Fitting a nanobody to a mixed-charge face of a universal stress protein

The target is a universal stress protein from Halobacteriales, possibly one domain of a longer chain. The face considered here poses a mixed chemical problem. One helix offers the acids E50 and E53 beside the apolar residues V51 and F54, with D45, L46 and L47 close by. Around it lie the bases R9, K14 and K99 and a loop, D39 to P43, that ends in two prolines. A binder must bury the greasy parts while giving each charge a suitable neighbor.

The binder is a nanobody, a single antibody domain that makes contact through three variable loops (CDR1 to CDR3) and some of its framework. Residues are numbered sequentially along each chain. Whether a mutation helped or hurt binding was predicted by computer, as were all the structures, and no measurement has confirmed any of it.

Target sequence: MKLLVGIDRSNRTKAVLETAIERATAMGDEITVAVVETDNGPPTDLLEQEVREFFSERSVDVSIRSLTGHAGSQLVELAEREEFDRVIIDGGRRSPLGKIQLADIAEFVLLNATMTVTLVR

Starting nanobody, the first parent sequence: QVQLVESGGGLVQAGGSLRLSCAASRSTISFYSMGWYRQAPGKQRELVADIASTGKTYYADSVKGRFTIARDNAKNTAYLQMNSLKPEDTAVYYCNAFRLLLDDNELWGQGTQVTVSS

Predicted complex (target, then binder):
């Protein structure tokens, strides 16, 4: 399978990546990580570097993309355009401090995606 | 676990300056990206400035040229120098630390009030 993993800069990001690696290792799936710039967040270039290191430490191959703009629509558009079999994102609650996170966009992705969506708890 | 404590907020006249500090306890900030966010009443929290572990900086357009973020890894502290303050800079300012590869991969401070009077 082709897995698309949507992440941002949050304390949930490690759990999302670990879930994706566990599935891919068990099933022989290909992983693409989309680093999403959400409103009120820093640029994604450092997070991309950290994702590469995360996968390198685990000896797992990864492709990395940067998405900007409307995070939910960009993630769905990429998943459809490149025919991903599954989208994996954080299913956590909205940030209590008012910071918009990718998890706050999960409803948009569920309503608009044409492929399987996995929400990580 | 690492804790972040902000200080340096207060009341200042428009055109004035403040320096915010964010001190970390029980661990070093050297591996973290350190950031400052602010939240005014009724608004969403917004990024003000970020400084990566590499020293690379980022600033929101609204504060470029007026604010400077810095880090002092020896003192385990990040700083936000705020110059030419305007009433629209009035907010609670929060320190943030992020590093994906650490067990404590995102940390927030409690916030410090900055009030800019006209």
């Amino acid at each position: 399978m082709k897995l698309l993993v949507g992440i941002d800069r949050s304390n949930r990001t490690k759990a999302v990546l670990e879930t994706a690696i566990e599935r891919a290792t068990a099933m022989g799936d290909e992983i693409t990580v989309a680093v999403v710039e959400t409103d009120n967040g820093p640029p994604t270039d450092l997070l991309e570097q950290e994702v590469r290191e995360f996968f390198s430490e685990r000896s797992v191959d990864v492709s990395i993309r940067s998405l900007t703009g409307h995070a939910g629509s960009q993630l769905v558009e990429l998943a459809e355009r490149e025919e991903f079999d599954r989208v994996i994102i954080d299913g956590g609650r909205r940030s209590p401090l008012g910071k918009i996170q990718l998890a706050d966009i999960a409803e948009f992705v569920l309503l608009n995606a044409t492929m399987t969506v996995t929400l990580v708890r | 676990q690492v804790q972040l404590v902000e200080s340096g907020g207060g009341l200042v006249q428009a055109g004035g300056s403040l320096r915010l500090s964010c001190a970390a306890s029980r661990s070093t900030i050297s591996f973290y990206s350190m950031g400052w966010y602010r939240q005014a009443p009724g608004k969403q929290r917004e990024l003000v400035a970020d400084i990566a572990s590499t020293g690379k900086t980022y600033y929101a357009d609204s504060v470029k040229g007026r604010f400077t973020i810095a880090r002092d890894n020896a003192k385990n502290t990040a700083y936000l120098q705020m110059n030419s303050l305007k009433p629209e800079d009035t907010a609670v300012y929060y320190c943030n630390a992020f590093r994906l590869l650490l067990d404590d991969n995102e940390l927030w401070g409690q916030g410090t009030q900055v009030t800019v009077s006209s």

1. The first mutant carried Y58G. Y58 sits in CDR2, where its ring packed against the target's P43. The mutation is predicted to impair binding strongly, so the parent sequence stayed as it was. The mutant could not be placed reliably on the target, so its new contacts are unknown. Glycine has no side chain, and the likely cost is the lost packing on the proline.

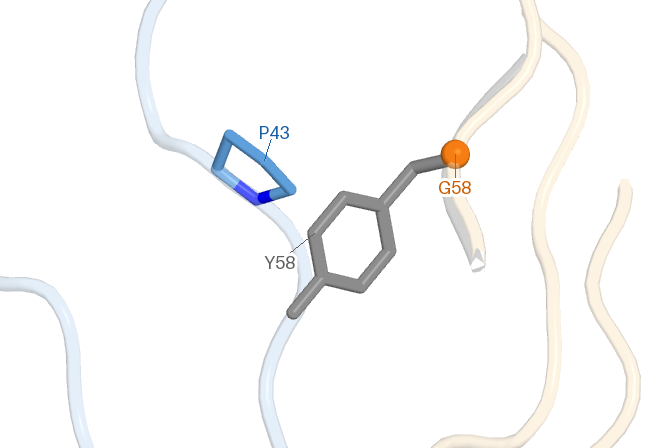
Y58G beside the target's P43, with the variant laid onto the earlier design's pose; the old side chain is gray, the new one orange and the target's residues blue. Throughout, dashed lines are the polar contacts of just the one model drawn; the text counts only contacts that most of the models share.

2. The next mutant combined K56R in CDR2 with F98R, L101I and N105E in CDR3. In the parent sequence, K56 formed a salt bridge with the target's D45, F98 packed on R9, S10 and L47, L101 on E53 and F54, and N105 on N11. Together the four mutations are predicted to be highly deleterious, and they were dropped. No dependable pose emerged. F98R would bring a positive charge towards the target's R9, which may have contributed, but the group cannot be separated.

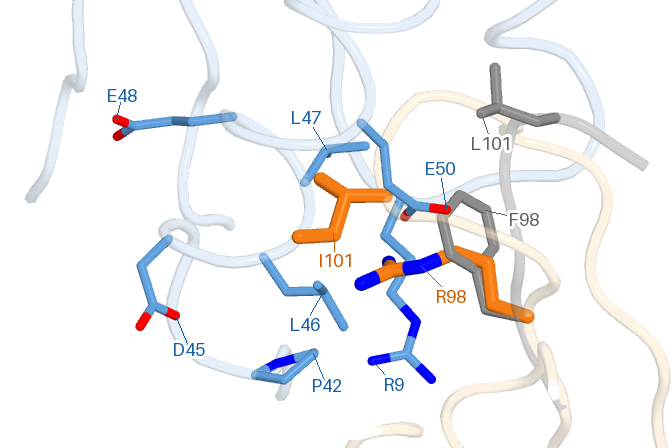
L101I and F98R near the target's R9, L47 and E50, with the variant laid onto the earlier design's pose.

3. D103Y changed a CDR3 aspartate that formed a salt bridge with the target's K14. The predicted effect is negative, and the parent sequence was kept. The model gave no firm position for Y103. Tyrosine is neutral, so it cannot replace the salt bridge, which probably accounts for at least part of the loss.

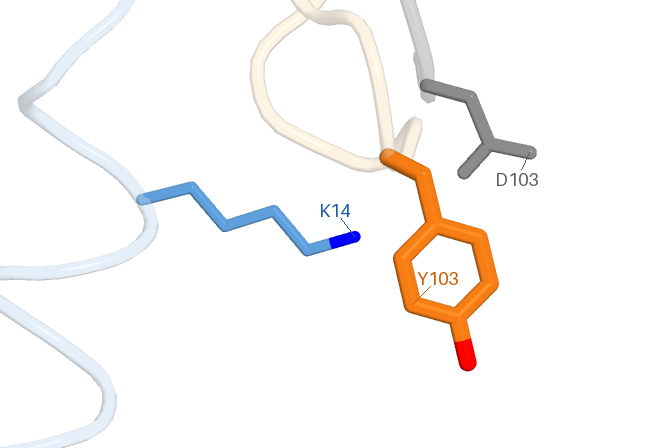
D103Y beside the target's K14.

4. L100M altered the most buried part of CDR3. L100 packed on the target's T13, K14, L17, E50, V51 and F54, and its backbone made a hydrogen bond to E50. Methionine here is predicted to diminish binding, so leucine remained. The mutant's contacts could not be assigned with confidence. Both side chains are apolar, so polarity is not the issue; the longer, unbranched methionine may simply fill the same space less well.

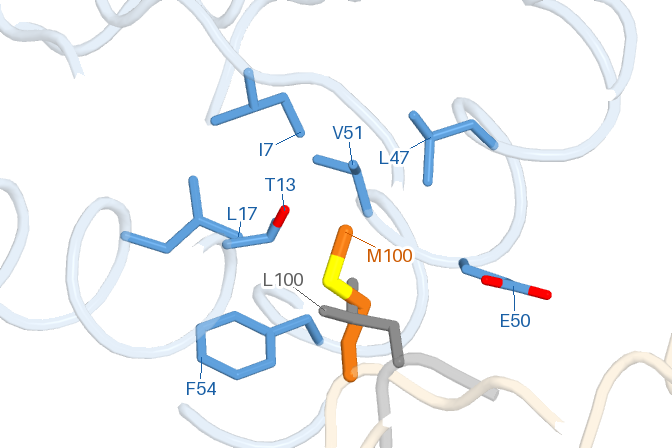
L100M among the target's L17, V51 and F54.

5. This mutant joined S33W in CDR1 to F98Y, R99Y and L101D in CDR3. S33 had only slight contact with the target's R9 and L46. F98 packed on R9, S10 and L47, R99 formed salt bridges with E50 and E53, and L101 packed on E53 and F54. The combination is predicted to destabilize the complex severely, and the parent sequence was retained. Again there was no reliable pose. Losing a positive charge at 99 while adding a negative one at 101, both near target acids, is a plausible problem, though no single mutation can be blamed.

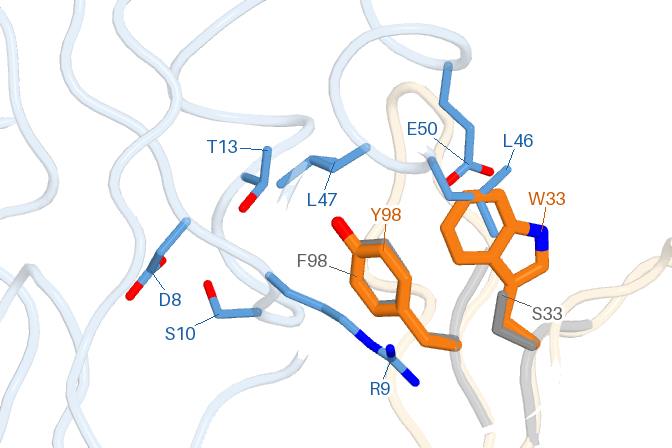
F98Y and S33W near the target's R9, L46 and L47, with the variant laid onto the earlier design's pose.

6. L101K replaced a CDR3 leucine that packed on the target's E53 and F54. It is predicted to improve binding, and the mutant became the new parent sequence. K101 formed a salt bridge with the target's E57, and the side chain of N105 gained a hydrogen bond to the backbone of S10. In exchange, R99 lost its salt bridge with E50, and L102 lost a backbone hydrogen bond to K14. A positive charge probably suits this acidic stretch of helix better than an apolar side chain does.

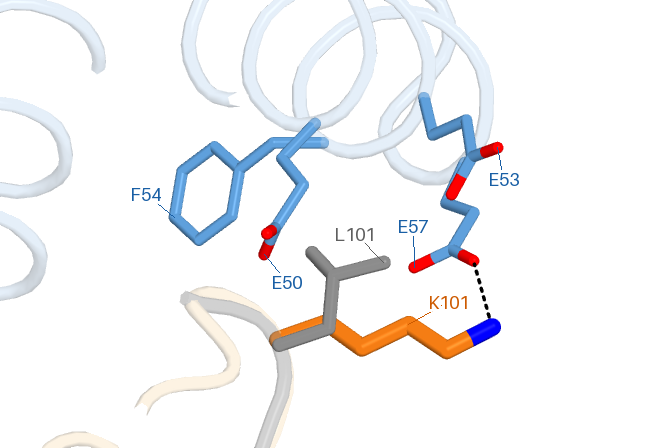
L101K beside the target's E53, F54 and E57.

7. Two mutations came next: Y58K in CDR2 and L102G in CDR3. Y58 packed on the target's P43, while L102 made only marginal contact with K14. The pair is predicted to boost binding by a large margin, and it was carried forward. K58 kept its packing on P43 and added a salt bridge with the target's E37 and a hydrogen bond to the backbone of G41. G102 made a backbone hydrogen bond to K14. Some contacts disappeared: N96 with R9, R99 with E53, and N105 with the S10 backbone. Lysine's charge near E37 offers a likely reason, but this mutant alone cannot divide the credit between the two mutations.

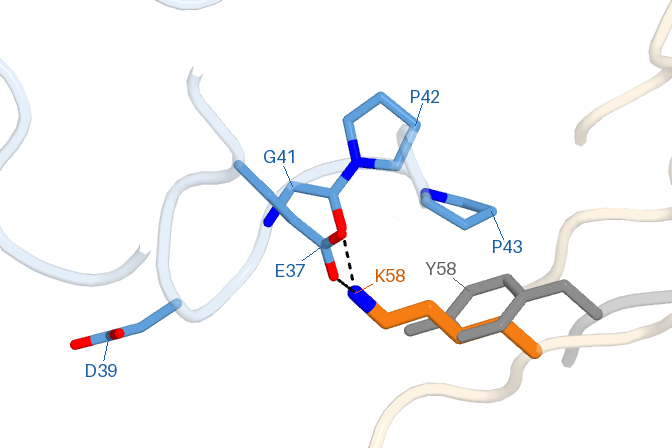
Y58K beside the target's E37, G41 and P43.

8. D50Y in CDR2 was combined with F98V, L100F and K101S in CDR3. D50 held a salt bridge with the target's R9 and packed on P43. F98 packed on R9, S10 and L47; L100 on K14, L17, E50, V51 and F54, with its backbone hydrogen bond to E50; and K101 formed its salt bridge with E57. Binding is predicted to be strongly impaired, leaving the parent sequence in place. The mutant had no dependable pose. D50Y and K101S would each remove a charge paired with the target, a likely but unseparated part of the loss.

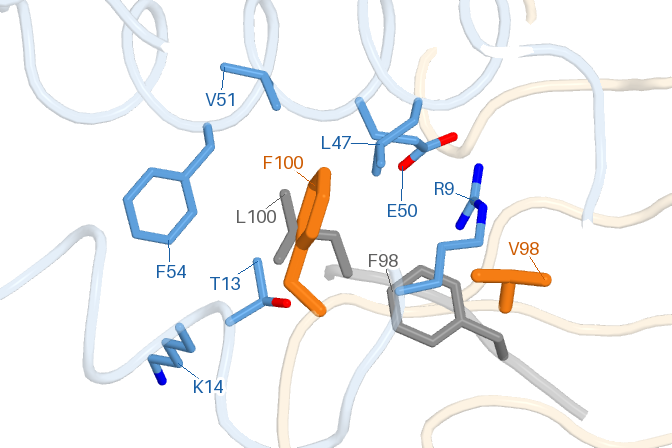
L100F and F98V among the target's R9, L47, V51 and F54.

9. Four mutations were made together: A52G and T54N in CDR2, R99S and N105L in CDR3. A52 lay at the edge of the target's L46, T54 had no steady contact, and R99 and N105 had only minor contact with E50 and K14. The predicted effect is positive, and all four entered the parent sequence. N54 now packed on L46, S99 made a hydrogen bond to E50, and L105 packed on N11, T13 and K14; G52 still had only slight contact with L46. K101 moved its salt bridge from E57 to E53. K58 exchanged its salt bridge with E37 for a hydrogen bond to the backbone of D39, and G102 lost its bond to K14. The extra packing and the new hydrogen bond may have helped, but the gain belongs to the group.

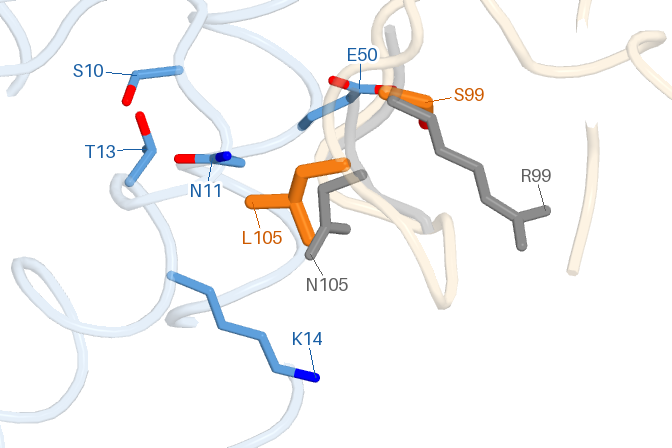
N105L and R99S near the target's N11, T13, K14 and E50.

10. E106L replaced a CDR3 glutamate that formed a salt bridge with the target's K99. The mutation is predicted to be essentially neutral, so the parent sequence was not changed. L106 packed on the target's S10 and made a backbone hydrogen bond to N11, while L100 gained packing on T13. Against that, Q44 lost its packing on I100, and K58 lost its hydrogen bond to the D39 backbone. The new apolar contact may roughly offset the lost charge pair.

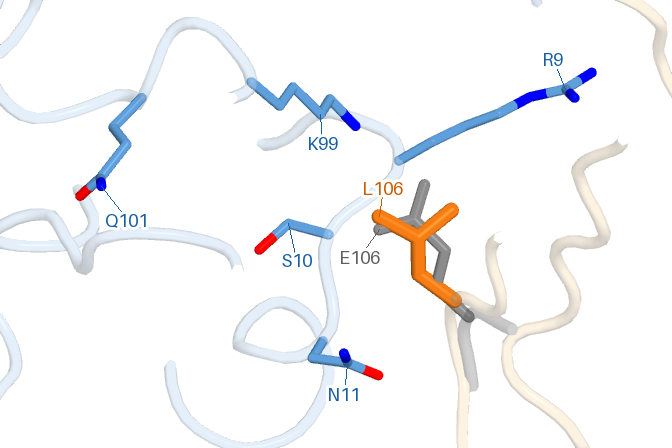
E106L beside the target's S10, N11 and K99.

11. G52S in CDR2 was paired with S99R in CDR3. G52 had slight contact with the target's L46, and S99 made a hydrogen bond to E50. Together they are predicted to be strongly deleterious, and neither was kept. S52 packed on L46, but R99 was left with only marginal contact with E50. K58 regained its salt bridge with E37 while losing its bond to the D39 backbone, and T13 packed against L100 instead of L105. The lost hydrogen bond at 99 may matter, yet these modest exchanges do not fully explain so large a drop.

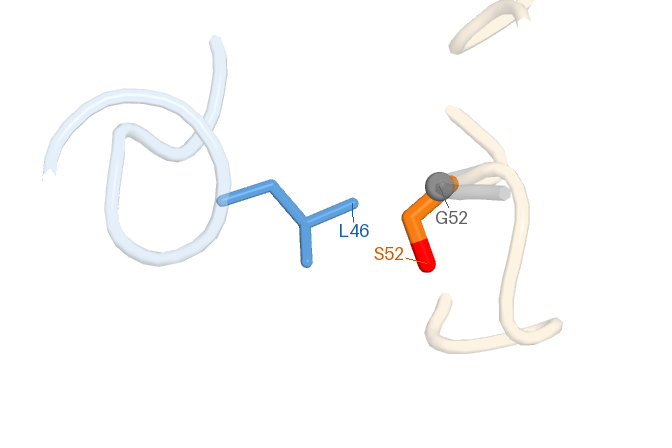
G52S beside the target's L46.

12. F98D changed the CDR3 phenylalanine that packed on the target's R9, S10 and L47. The mutation is predicted to destabilize the complex badly, so F98 stayed. No trustworthy pose was obtained. Aspartate is small and charged, and could not reproduce the broad apolar contact of an aromatic ring; its opposite charge to R9 evidently did not compensate in the prediction.

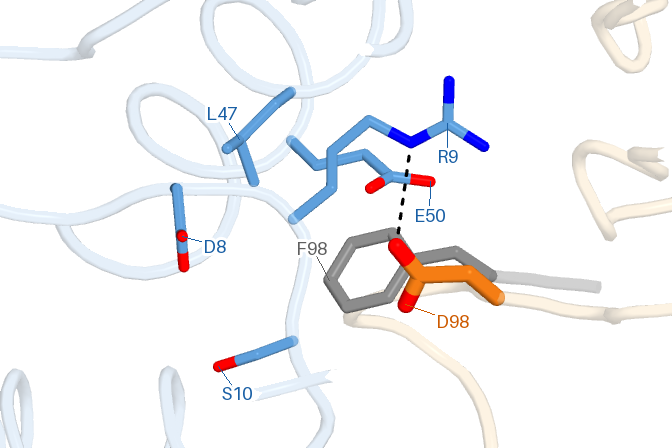
F98D near the target's R9, S10 and L47.

13. S99N modified the CDR3 serine whose hydrogen bond reached the target's E50. It is predicted to impair binding, and serine was retained. N99 had only slight contact with E50, although L100 gained packing on T13. Asparagine is polar too, so its larger size may be what fits poorly here.

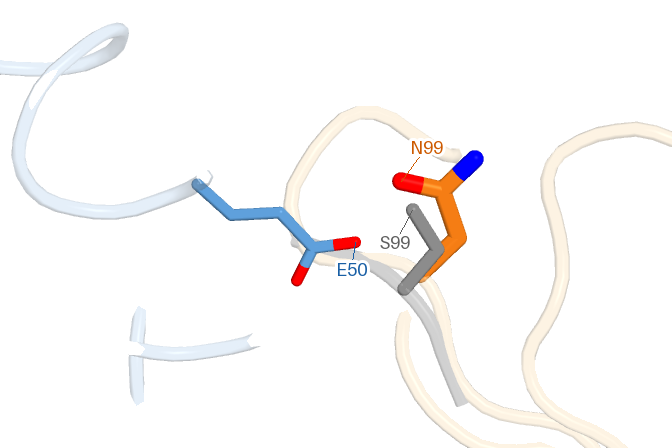
S99N beside the target's E50.

14. K58D reversed the charge at a CDR2 position. K58 packed on the target's P43 and made hydrogen bonds to the backbone of D39 and G41. Binding is predicted to be diminished greatly, and the parent sequence was unaltered. D58 made only marginal contact with the target's T44. The binder's Y37 packed on D39 and D50 engaged T44, but Q44, R45 and L47 lost contacts with I100, the L97 backbone and G41, respectively. A negative charge near the target's E37 and D39 is probably unfavorable.

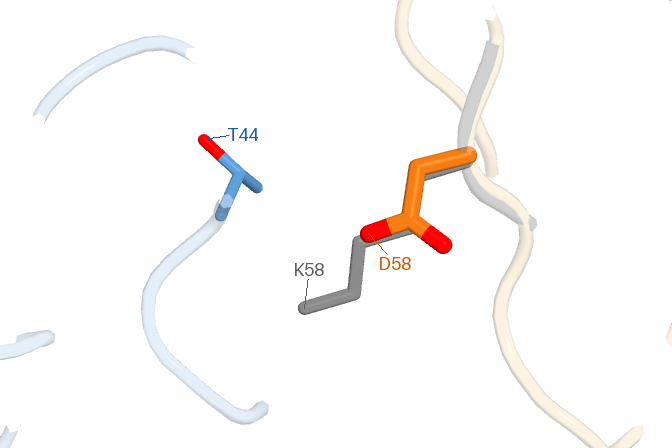
K58D near the target's T44, with the old binder laid onto the new pose.

15. K58Y put a tyrosine in place of the same lysine, with its packing on P43 and its hydrogen bonds to the backbone of D39 and G41. The predicted effect is negative, so K58 remained. Y58 packed on the target's N40, G41, P42 and P43 and made a hydrogen bond to the backbone of N40. Elsewhere, R45 lost packing on L97, and D50 lost packing on P43. More packing at 58 was not enough; the missing positive charge beside acidic residues is a likely reason.

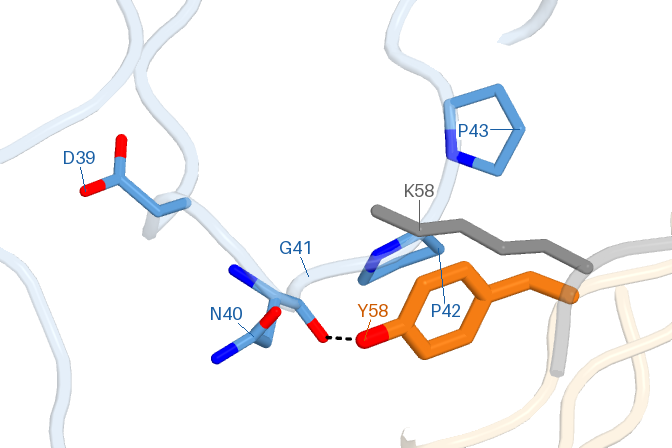
K58Y beside the target's D39, N40, P42 and P43.

16. K58E in CDR2 was joined to L100F in CDR3. K58 had the contacts just described, and L100 packed on the target's K14, L17, E50, V51 and F54, with a backbone hydrogen bond to E50. The pair is predicted to impair binding severely, and the parent sequence was kept. The mutant's pose was unreliable. A negative charge at 58 probably hurt, as with aspartate, but the share due to the bulkier F100 is unknown.

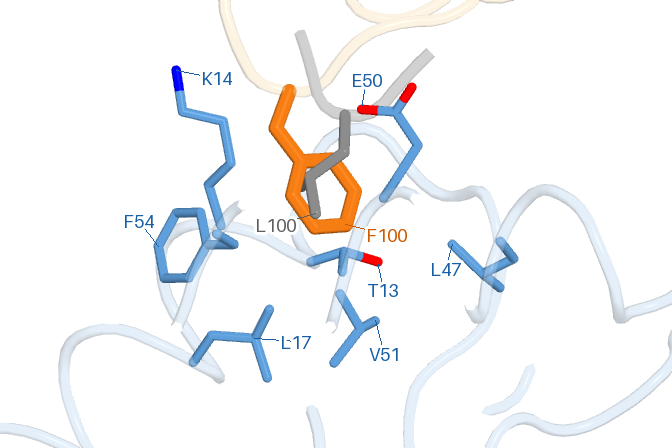
L100F among the target's L17, V51 and F54.

17. This mutant carried F31Y in CDR1, D50N and K56L in CDR2, and K101R in CDR3. F31 had slight contact with the target's E50. D50 formed a salt bridge with R9 and packed on P43, K56 formed one with D45, and K101 one with E53. The four are predicted to be strongly deleterious, and none was adopted. The binder shifted on the target. N50 packed on L46, Y31 and L56 had no steady contact, and R101 kept the salt bridge with E53 while packing on E57. Losing the charge pairs of D50 and K56 may explain much of the drop, though the mutations were not tested apart.

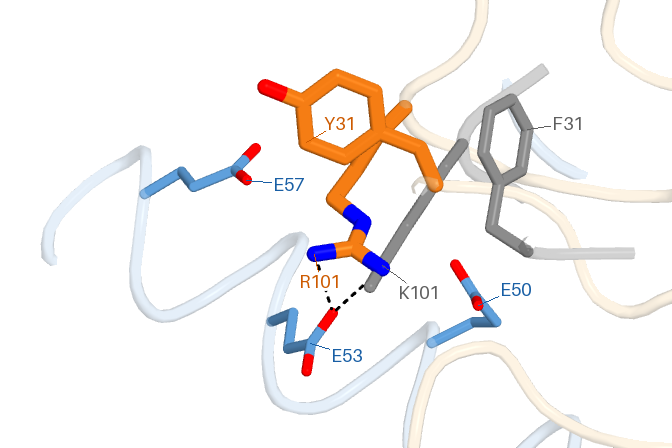
K101R and F31Y near the target's E50, E53 and E57.

The best design overall was the mutant from paragraph 9. It differs from the starting nanobody by A52G, T54N, Y58K, R99S, L101K, L102G and N105L, and its binding is predicted to be much stronger.

Final nanobody: QVQLVESGGGLVQAGGSLRLSCAASRSTISFYSMGWYRQAPGKQRELVADIGSNGKTKYADSVKGRFTIARDNAKNTAYLQMNSLKPEDTAVYYCNAFSLKGDDLELWGQGTQVTVSS

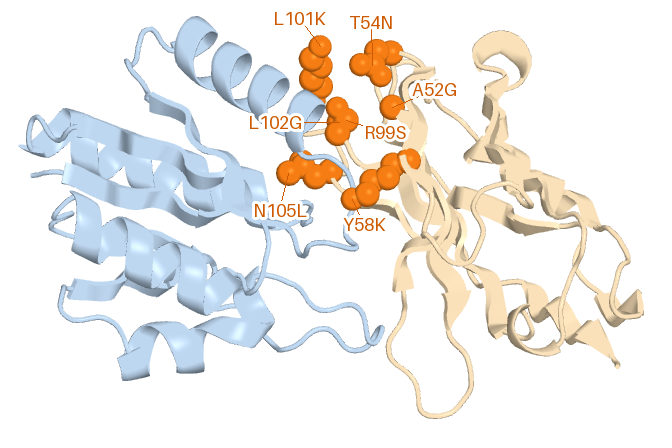
The whole final complex, with the target in pale blue, the binder in pale orange and the side chains that differ from the start as orange spheres.

What does this target want from a binder? At position 58, the predictions favor lysine, which packs on P43 and reaches the D39 to G41 loop. Tyrosine and aspartate each did worse in its place, and glutamate failed in a pair, so acids are best avoided there. At 101, lysine was favored over leucine near E53 and E57; serine and arginine appeared only in losing groups, so their own effects remain open.

The apolar center calls for F98 against R9, S10 and L47, and L100 against L17, V51 and F54. Aspartate at 98 and methionine at 100 were each predicted to be harmful alone. Other replacements at these positions were tested only in groups, all of them unfavorable.

At 99, a small polar serine near E50 was favored over asparagine; the return to arginine was unfavorable too, but came with G52S. D50 facing R9 and K56 facing D45 look worth keeping, since every group that changed either one lost, though neither was tested alone. D103 was favored over tyrosine in the starting design, but its salt bridge is absent from the final interface, so that lesson is weaker. Position 106 seems tolerant, accepting glutamate or leucine about equally. G52, N54, G102 and L105 arrived in successful groups, and their separate contributions are unknown.

Overall, the predictions favor positive side chains facing the acidic patches, apolar ones in the central groove and a small polar one beside E50. They also warn that added contacts do not guarantee stronger predicted binding.